Biochemist: The target is a bacterial translation elongation factor EFTu-like domain-containing protein: MVVLGRAEVRATFKIPKHGFIAGCYVVEGEIRRNAKARVLRQTEVKFEGEFASLKHHTEDVREIRQGFECGIGLKGFNDIKVGDQIECFTTELVPVA

The starting antibody Fv, numbered sequentially along each chain (H: heavy, L: light), is: VH: QVQLQESGGGLVQPRGSLKLSCAASGFTISNFYMNWVRQAPGKGLEWVARIADSIYGGATYYADSVRDRFTISRDDSQSMLYLQMNNLKTEDTGIYYCVRESQWQGFLYWGQGTTLTVSS VL: DIQLTQSPSSLAVSAGEKVTMNCKSSQNLFKKYYGKNALAWYRQKPGQSPKLLIYWASRRYSGVPDRFTGSGSGTDFTLTISSVQAEDLAVYYCKQFYKLSTFGGGTKLEIK

Predicted complex (target, then binder):
Amino acid sequence: MVVLGRAEVRATFKIPKHGFIAGCYVVEGEIRRNAKARVLRQTEVKFEGEFASLKHHTEDVREIRQGFECGIGLKGFNDIKVGDQIECFTTELVPVA
Amino acid sequence: QVQLQESGGGLVQPRGSLKLSCAASGFTISNFYMNWVRQAPGKGLEWVARIADSIYGGATYYADSVRDRFTISRDDSQSMLYLQMNNLKTEDTGIYYCVRESQWQGFLYWGQGTTLTVSS
Amino acid sequence: DIQLTQSPSSLAVSAGEKVTMNCKSSQNLFKKYYGKNALAWYRQKPGQSPKLLIYWASRRYSGVPDRFTGSGSGTDFTLTISSVQAEDLAVYYCKQFYKLSTFGGGTKLEIK
């Protein structure tokens, strides 16, 4: 597992039939649309799975780097809360560096 | 620790010009929409101008009361926001605030303000 | 151009009393995509810059005491202070962020 970045949830929005959207700020690294997502609440992992969307304001984007705001949708997770951390990662099976 | 510090206010005659500055620290200024908001003495708040972040090419927006007289700009390398004000009028008198906009939380970070007085 | 009308323009109450102030918008502030109203409330204490209290009509900003409650939808919004304290002496502004930004005229709160 290689951590690519982390975003902090600053707002949440319930979209009928589409689930929750997290309004975020990227605090570290970057968020990539095609990577994996993990939701951390304090010390607890609340979700691990895939991004459903990644937006800056109204535009879909492939990636968003540290210091920008973004909107994040997660596939099948509706328990997102303000203060949660969304960790962006990729799975890597190369154990010898 | 986001900080915004305005400067450049002062006394100016009508039809004069003045340029306000806002030094930004603790964030990359071009990653956010930035705004100027003013407040005439004893009056309410009035939004003046907005400059978009770098993803939207720094597009600018103005209140009708200042359009064609004021120009908002920024210098990313110096982390500065500016407001060039031309053809000043007495109704432009007030405190001018530099404001960082959040699309999620609105006008969250404000400077302390700098005072412009337009008087003969 | 979205106009916000605040009422009352001023009021004076004793510490501990409940205060309600209103903000009316000339058009609907509901953002369909977000399922929320694009309305915020700010407090400006004497000699200070405005501070965010409430965003998206009802969400309290971090550190804002729970005596502050935002409510309403569409065109009609309310800020309520359940038990006013001396430190609440300020002017309160609503602001729309549906299209650009517009502030209401403010409600001045005085403590007797």

Structural biologist: All the complexes are computed models, and the binding outcomes are predictions, not measurements.

Biochemist: The first round is H:W104L/L:R59M. H:Trp104 lies against target Ala11, Phe13, Gly23, Cys24 and Glu69 through Gly71, hydrogen-bonding to the Cys24 backbone, while L:Arg59 touches target Val82. Would the pair help or hurt?

Structural biologist: Neither, really, by prediction, so the start remains our baseline. Leucine keeps only target Gly23, Cys24 and Glu69, and methionine finds no lasting partner. New hydrogen bonds from H:Gln103 to target His56 and the Glu69 backbone may compensate.

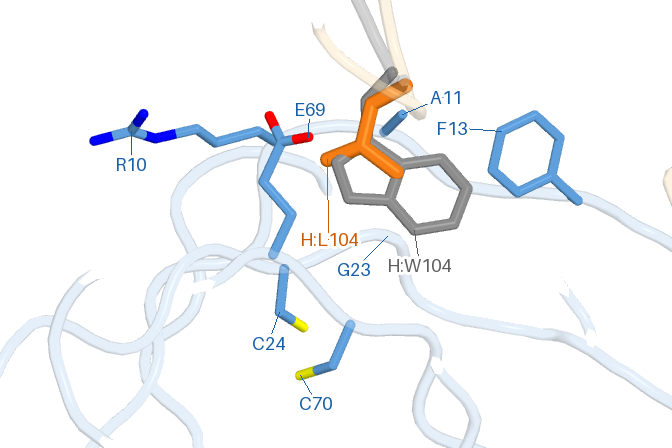
H:W104L is shown with the old side chain gray, the new one orange and target residues blue, including Phe13, Gly23, Cys24 and Glu69. In every panel, a dashed line is a polar contact in that particular model; the text counts only contacts that most of the models share.

Biochemist: H:W104M alone replaces that same broadly contacting tryptophan. It would impair recognition of the target. True?

Structural biologist: Not true; predicted recognition stays steady. Methionine touches target Phe13 and Gly23, and H:Gln103 again gains a bond to the target's Glu69 backbone. Smaller hydrophobic residues seem adequate here, though tryptophan stays.

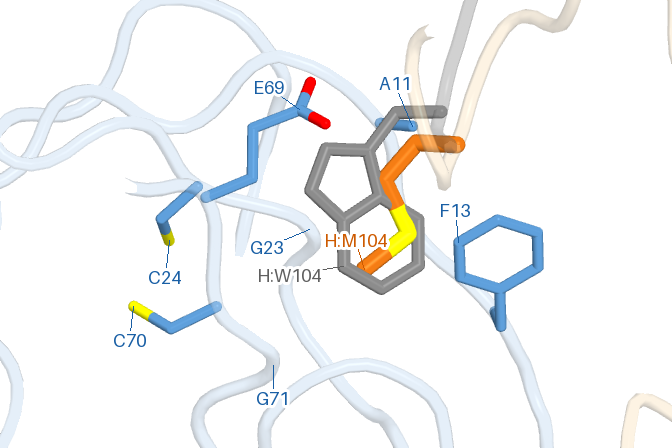
H:W104M is shown among target Phe13, Gly23, Cys24 and Glu69.

Biochemist: H:Tyr33 rests on target His57. Is binding lower or higher after H:Y33S?

Structural biologist: Neither; it is predicted to be essentially the same, and the baseline stands. Serine makes no stable contact, and H:Tyr56 loses its hold on target Glu59 and the His56 backbone. L:Tyr33 picks up target Thr58, which may offset that.

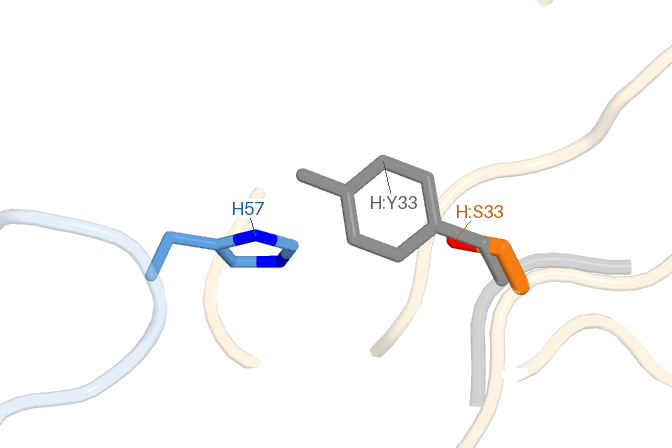
H:Y33S is shown beside target His57.

Biochemist: H:Asn31 sits against target Gly67 and Phe68 and hydrogen-bonds to the Gly67 backbone. Could H:N31I weaken the interaction?

Structural biologist: Yes, it is expected to, so asparagine stays. Isoleucine touches the same residues, but its side chain cannot hydrogen-bond, which probably leaves a polar backbone group without a partner.

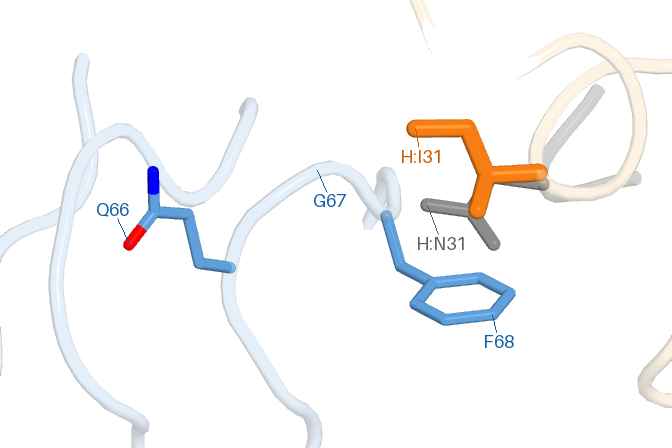
H:N31I is shown with target Gln66, Gly67 and Phe68.

Biochemist: Assume H:N31L replaces that hydrogen-bonding asparagine instead. Is binding predicted to drop?

Structural biologist: Yes, predicted to drop, and it is set aside. Leucine also covers target Gly67 and Phe68 without the bond, and H:Phe32 slips off target Glu69. With both hydrocarbon shapes faring worse, lost polarity is the likelier cause.

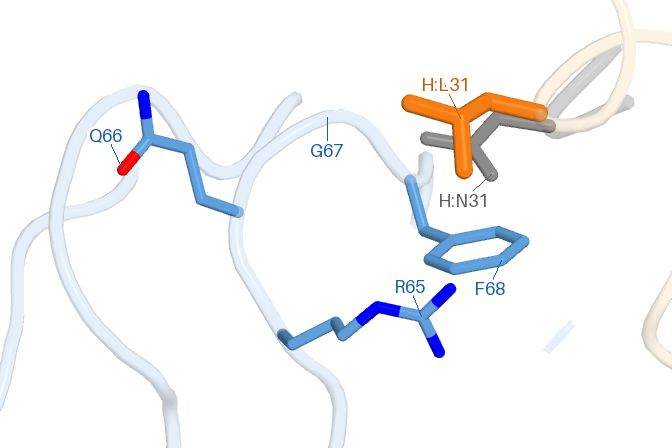
H:N31L is shown with target Arg65 through Phe68.

Biochemist: At that same spot by target Gly67 and Phe68, would H:N31R help or hurt?

Structural biologist: Neither, in the models, so nothing changes. Arginine retains those contacts and hydrogen-bonds to the target's Gln66 backbone. That fits a preference for a hydrogen-bond donor, although the like charge of nearby target Arg65 may limit any benefit.

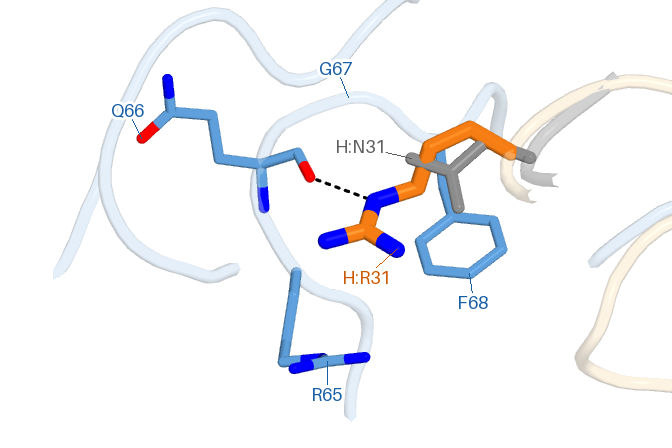
H:N31R is shown with target Arg65 through Phe68.

Biochemist: L:Lys36, in the first light-chain loop, leans on target Phe13. Is it true that L:K36S would impair recognition?

Structural biologist: Not true; recognition is predicted to improve, and this becomes the baseline. Serine only grazes Phe13, so new contacts don't explain the gain. Perhaps it helps to remove a long, charged side chain from beside a nonpolar ring.

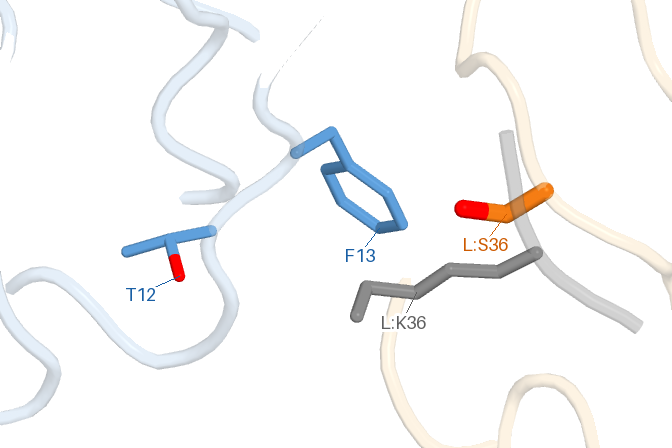
L:K36S is shown near target Thr12 and Phe13.

Biochemist: Back to H:Asn31 and its bond to the target's Gly67 backbone. Is binding lower or higher after H:N31H?

Structural biologist: Neither; computed binding matches the new baseline, and asparagine remains. Histidine preserves that bond and the contacts with target Gly67 and Phe68, again suggesting that hydrogen bonding matters more here than shape.

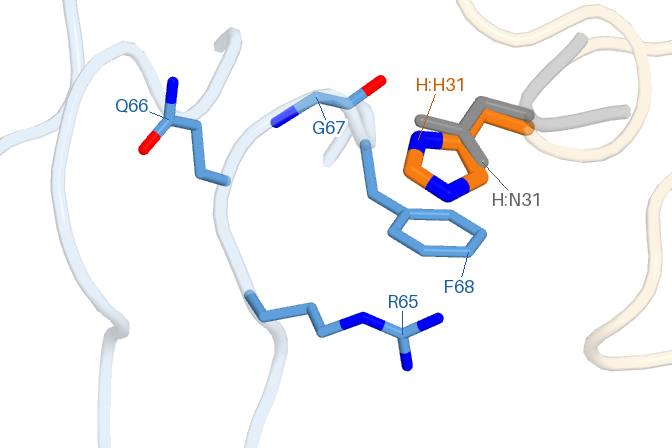
H:N31H is shown with target Arg65 through Phe68.

Biochemist: H:Tyr56 touches target His56 and His57 and bonds to the His56 backbone, while L:Tyr33 meets target Ile21 and Lys55. Could H:Y56F/L:Y33F weaken the interaction?

Structural biologist: Unlikely; it is predicted to stay similar, and both tyrosines remain. H:Phe56 loses the bond but keeps the histidines and reaches target Glu59, while L:Phe33 retains only target Lys55. The hydroxyls appear dispensable, at least when removed together.

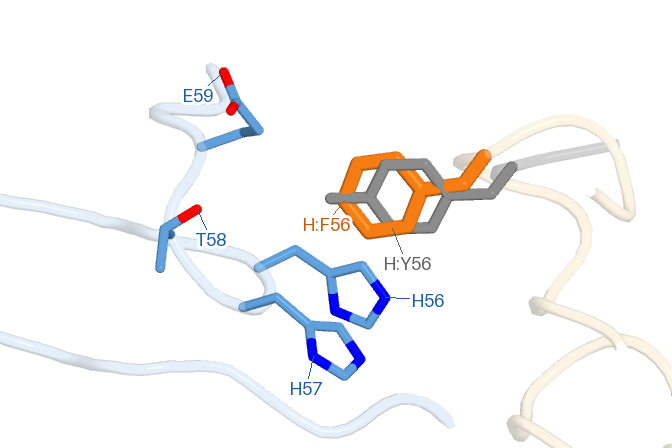
H:Y56F is shown with target His56 through Glu59.

Biochemist: Suppose H:Y33W enlarges the ring resting on target His57. Is binding predicted to drop?

Structural biologist: No, predicted to stay level, so it isn't adopted. Tryptophan adds a hydrogen bond to His57 while still resting on it, and H:Tyr56 gains bonds to target Thr58. These may merely replace bonds to water.

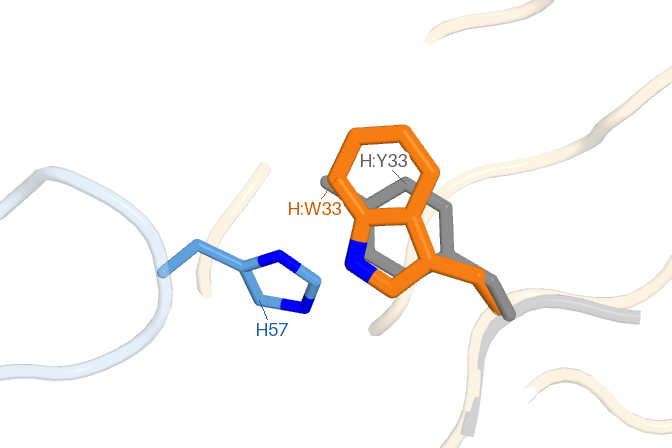
H:Y33W is shown beside target His57.

Biochemist: H:Y56R, in the second heavy-chain loop, replaces the tyrosine lying on target His56 and His57. Would it help or hurt?

Structural biologist: Help, according to the prediction, and it joins the baseline. Arginine gives up the histidine contacts but lies against target Glu59 in a salt bridge, while L:Tyr33 and L:Tyr34 both reach target Thr58. Charge pairing is a plausible reason, since phenylalanine also touches Glu59 in the double mutation that brings no gain.

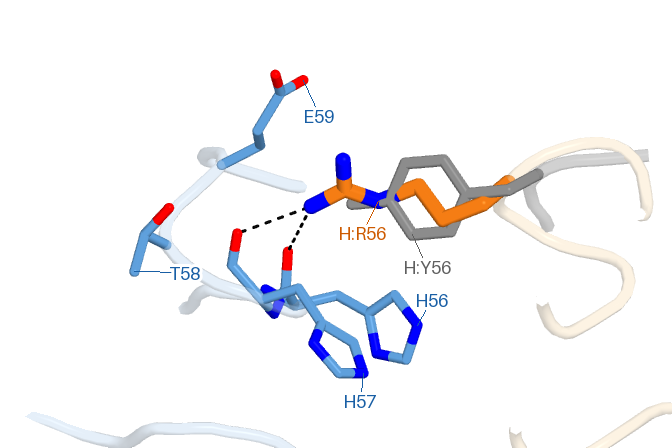
H:Y56R is shown with target His56 through Glu59.

Biochemist: In this baseline, L:Arg59 bonds to the target's Thr12 backbone and touches Phe13. L:R59I would impair recognition. True?

Structural biologist: True, modelled recognition is impaired, so arginine stays. Isoleucine has no lasting contact, and L:Tyr33 and L:Tyr34 leave target Thr58. Losing the backbone bond may be the cost. Methionine is tolerated in the first round's pair, but there the arginine has no such bond to lose.

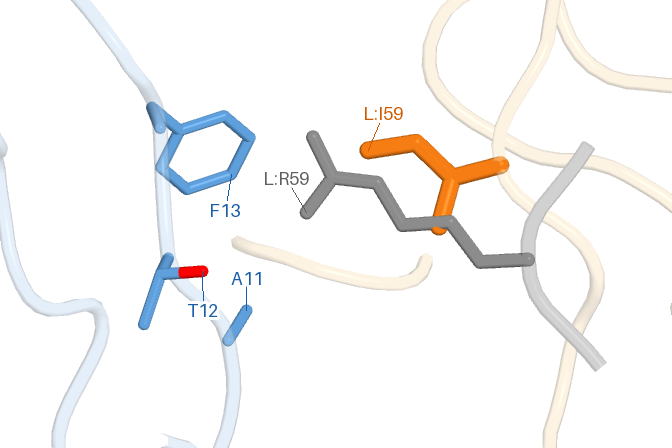
L:R59I is shown near target Ala11, Thr12 and Phe13.

Biochemist: L:Tyr34 spans target Phe13 and Thr58. Is binding lower or higher after L:Y34I?

Structural biologist: Lower, by prediction, and tyrosine is kept. Isoleucine holds only Phe13, and the backbone partner of H:Trp104 switches from target Cys24 to Cys70. The shorter side chain probably cannot bridge the target's strand and loop.

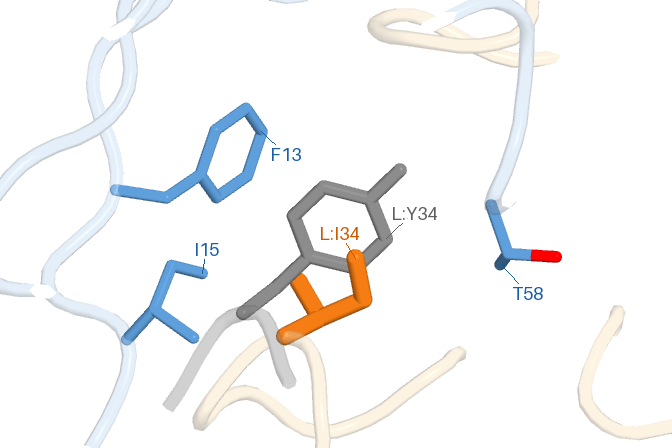
L:Y34I is shown with target Phe13, Ile15 and Thr58.

Biochemist: H:Ile55 nestles against target His56 and Phe68. Could H:I55R weaken the interaction?

Structural biologist: Unlikely; it is expected to stay similar, leaving the baseline unchanged. Arginine keeps those contacts, presumably through its hydrocarbon stem, and bonds to the target's Glu63 backbone. L:Tyr33 and L:Tyr34 lose target Thr58, possibly cancelling that gain.

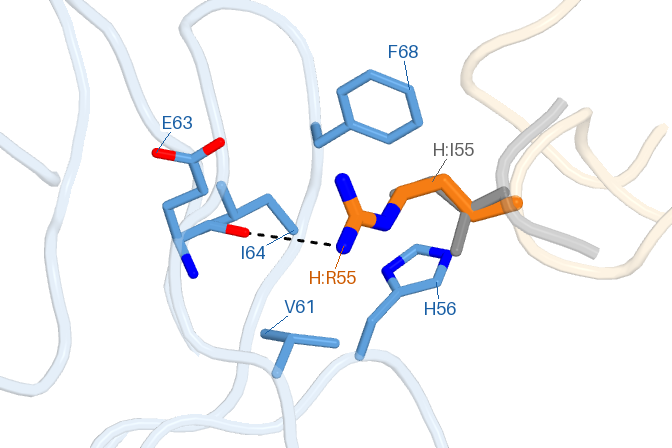
H:I55R is shown with target His56, Glu63 and Phe68.

Biochemist: H:Phe32, in the first heavy-chain loop, contacts target Tyr25 and Glu69. Assume H:F32Y is introduced. Is binding predicted to drop?

Structural biologist: Yes, predicted to drop, so it is discarded. Tyrosine only brushes target Tyr25 and Gly67 and no longer rests on Glu69. The added hydroxyl may not fit without displacing the ring.

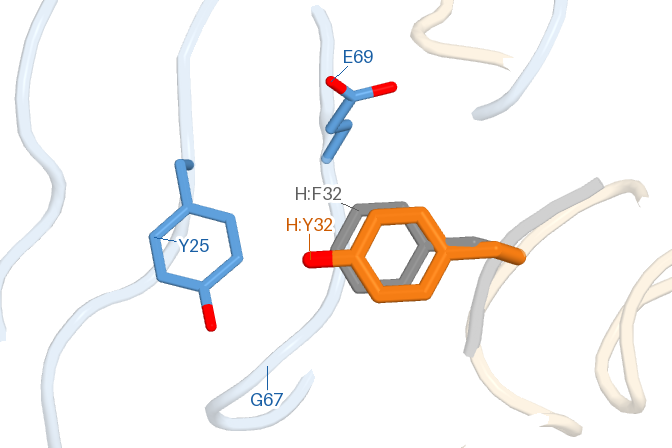
H:F32Y is shown with target Tyr25, Gly67 and Glu69.

Biochemist: H:F32L/H:Q103Y changes that phenylalanine along with H:Gln103 in the third heavy-chain loop. The glutamine touches target His57 and bonds to its backbone, while its own backbone bonds to target Glu69. Help or hurt?

Structural biologist: Help, in the prediction, and both enter the baseline. Leucine touches only Glu69. Tyrosine keeps the His57 contact and the Glu69 bond but loses the bond to His57. Elsewhere, H:Gln105 and L:Tyr55 gain bonds to the target's Arg10 backbone, while H:Asn31 loses its bond to target Gly67. The interface may settle more favorably toward Arg10, but neither mutation can be credited alone.

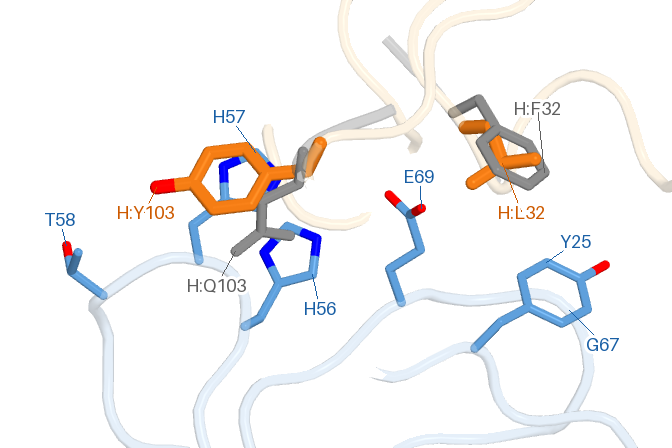
H:F32L/H:Q103Y is shown with target Tyr25, His57 and Glu69.

Biochemist: L:Ser36 now sits against target Phe13. L:S36F would impair recognition. True?

Structural biologist: True, and the predicted loss is large, so serine stays. Phenylalanine finds no stable contact. H:Gln105 and L:Tyr55 lose contacts with target Arg10, H:Trp104 no longer rests on target Cys24, and H:Arg100 comes near the like-charged Arg10. The ring probably lacks room and shifts the wider interface.

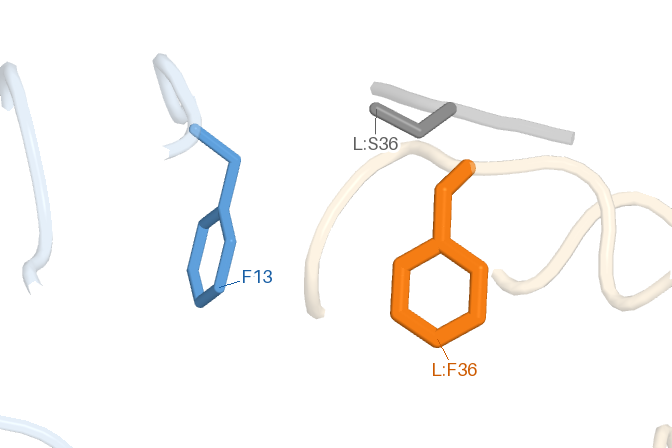
L:S36F is shown beside target Phe13.

Biochemist: H:Leu32 touches target Glu69, and L:Tyr33 now touches target Ile15 and Thr58. Is binding lower or higher after H:L32R/L:Y33W?

Structural biologist: Lower, as computed, so neither is kept. Arginine contacts target Tyr25, forms a salt bridge with Glu69 and bonds to the Gly67 backbone. Tryptophan trades its predecessor's partners for target Lys55, and L:Tyr34 also loses Thr58. Those losses, or the cost of burying a charge, may outweigh the salt bridge, but the two mutations cannot be separated.

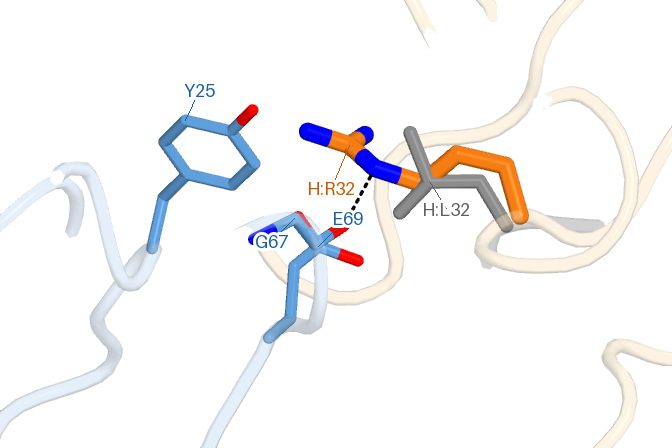
H:L32R is shown with target Tyr25, Gly67 and Glu69.

Biochemist: Which design comes out best overall?

Structural biologist: The one carrying H:F32L/H:Y56R/H:Q103Y/L:K36S. It is predicted to bind far better than the start, and its interface is modelled with confidence: VH: QVQLQESGGGLVQPRGSLKLSCAASGFTISNLYMNWVRQAPGKGLEWVARIADSIRGGATYYADSVRDRFTISRDDSQSMLYLQMNNLKTEDTGIYYCVRESYWQGFLYWGQGTTLTVSS VL: DIQLTQSPSSLAVSAGEKVTMNCKSSQNLFKKYYGSNALAWYRQKPGQSPKLLIYWASRRYSGVPDRFTGSGSGTDFTLTISSVQAEDLAVYYCKQFYKLSTFGGGTKLEIK

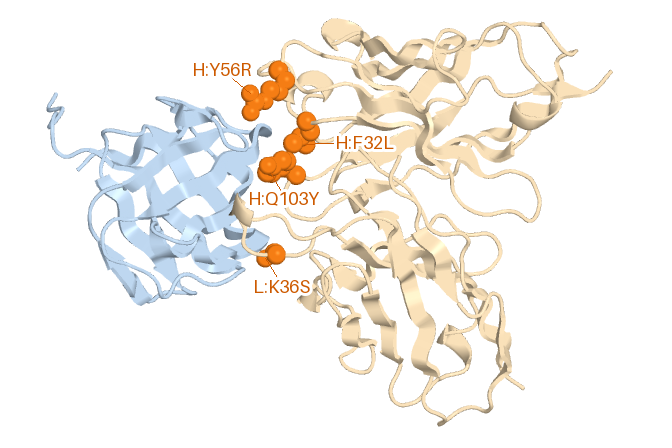
The whole final complex is shown with the target pale blue, the binder pale orange and the side chains that differ from the start as orange spheres.

Biochemist: So what does this target want from a binder?

Structural biologist: The predictions favor surrounding target Phe13 with H:Trp104, L:Trp56 and L:Tyr34 while keeping L:Ser36 small. H:Trp104 makes broad contact, yet smaller hydrophobic residues are tolerated there in the starting design. Along the same target strand, the backbone takes polar partners: H:Gln105 and L:Tyr55 at Arg10, and L:Arg59 at Thr12.

Near target His56 and Glu59 they favor H:Arg56, although in the final model it hydrogen-bonds to His56 and touches Glu59 without the salt bridge. H:Asp53 and H:Ile55 also hold target His56, H:Tyr33 and H:Tyr103 cover target His57, and H:Ser102 bonds to target Glu69. H:Leu32 and H:Tyr103 are favored as a pair. At H:Asn31, polar side chains fare better than hydrocarbons, even though the final model lacks the Gly67 bond.

Above all, the predictions argue against a bulky ring in place of L:Ser36. They also disfavor tyrosine at heavy position 32 and isoleucine in place of L:Tyr34 or L:Arg59. Extra hydrogen bonds or salt bridges do not reliably improve predicted binding, so weigh each against the contacts lost elsewhere.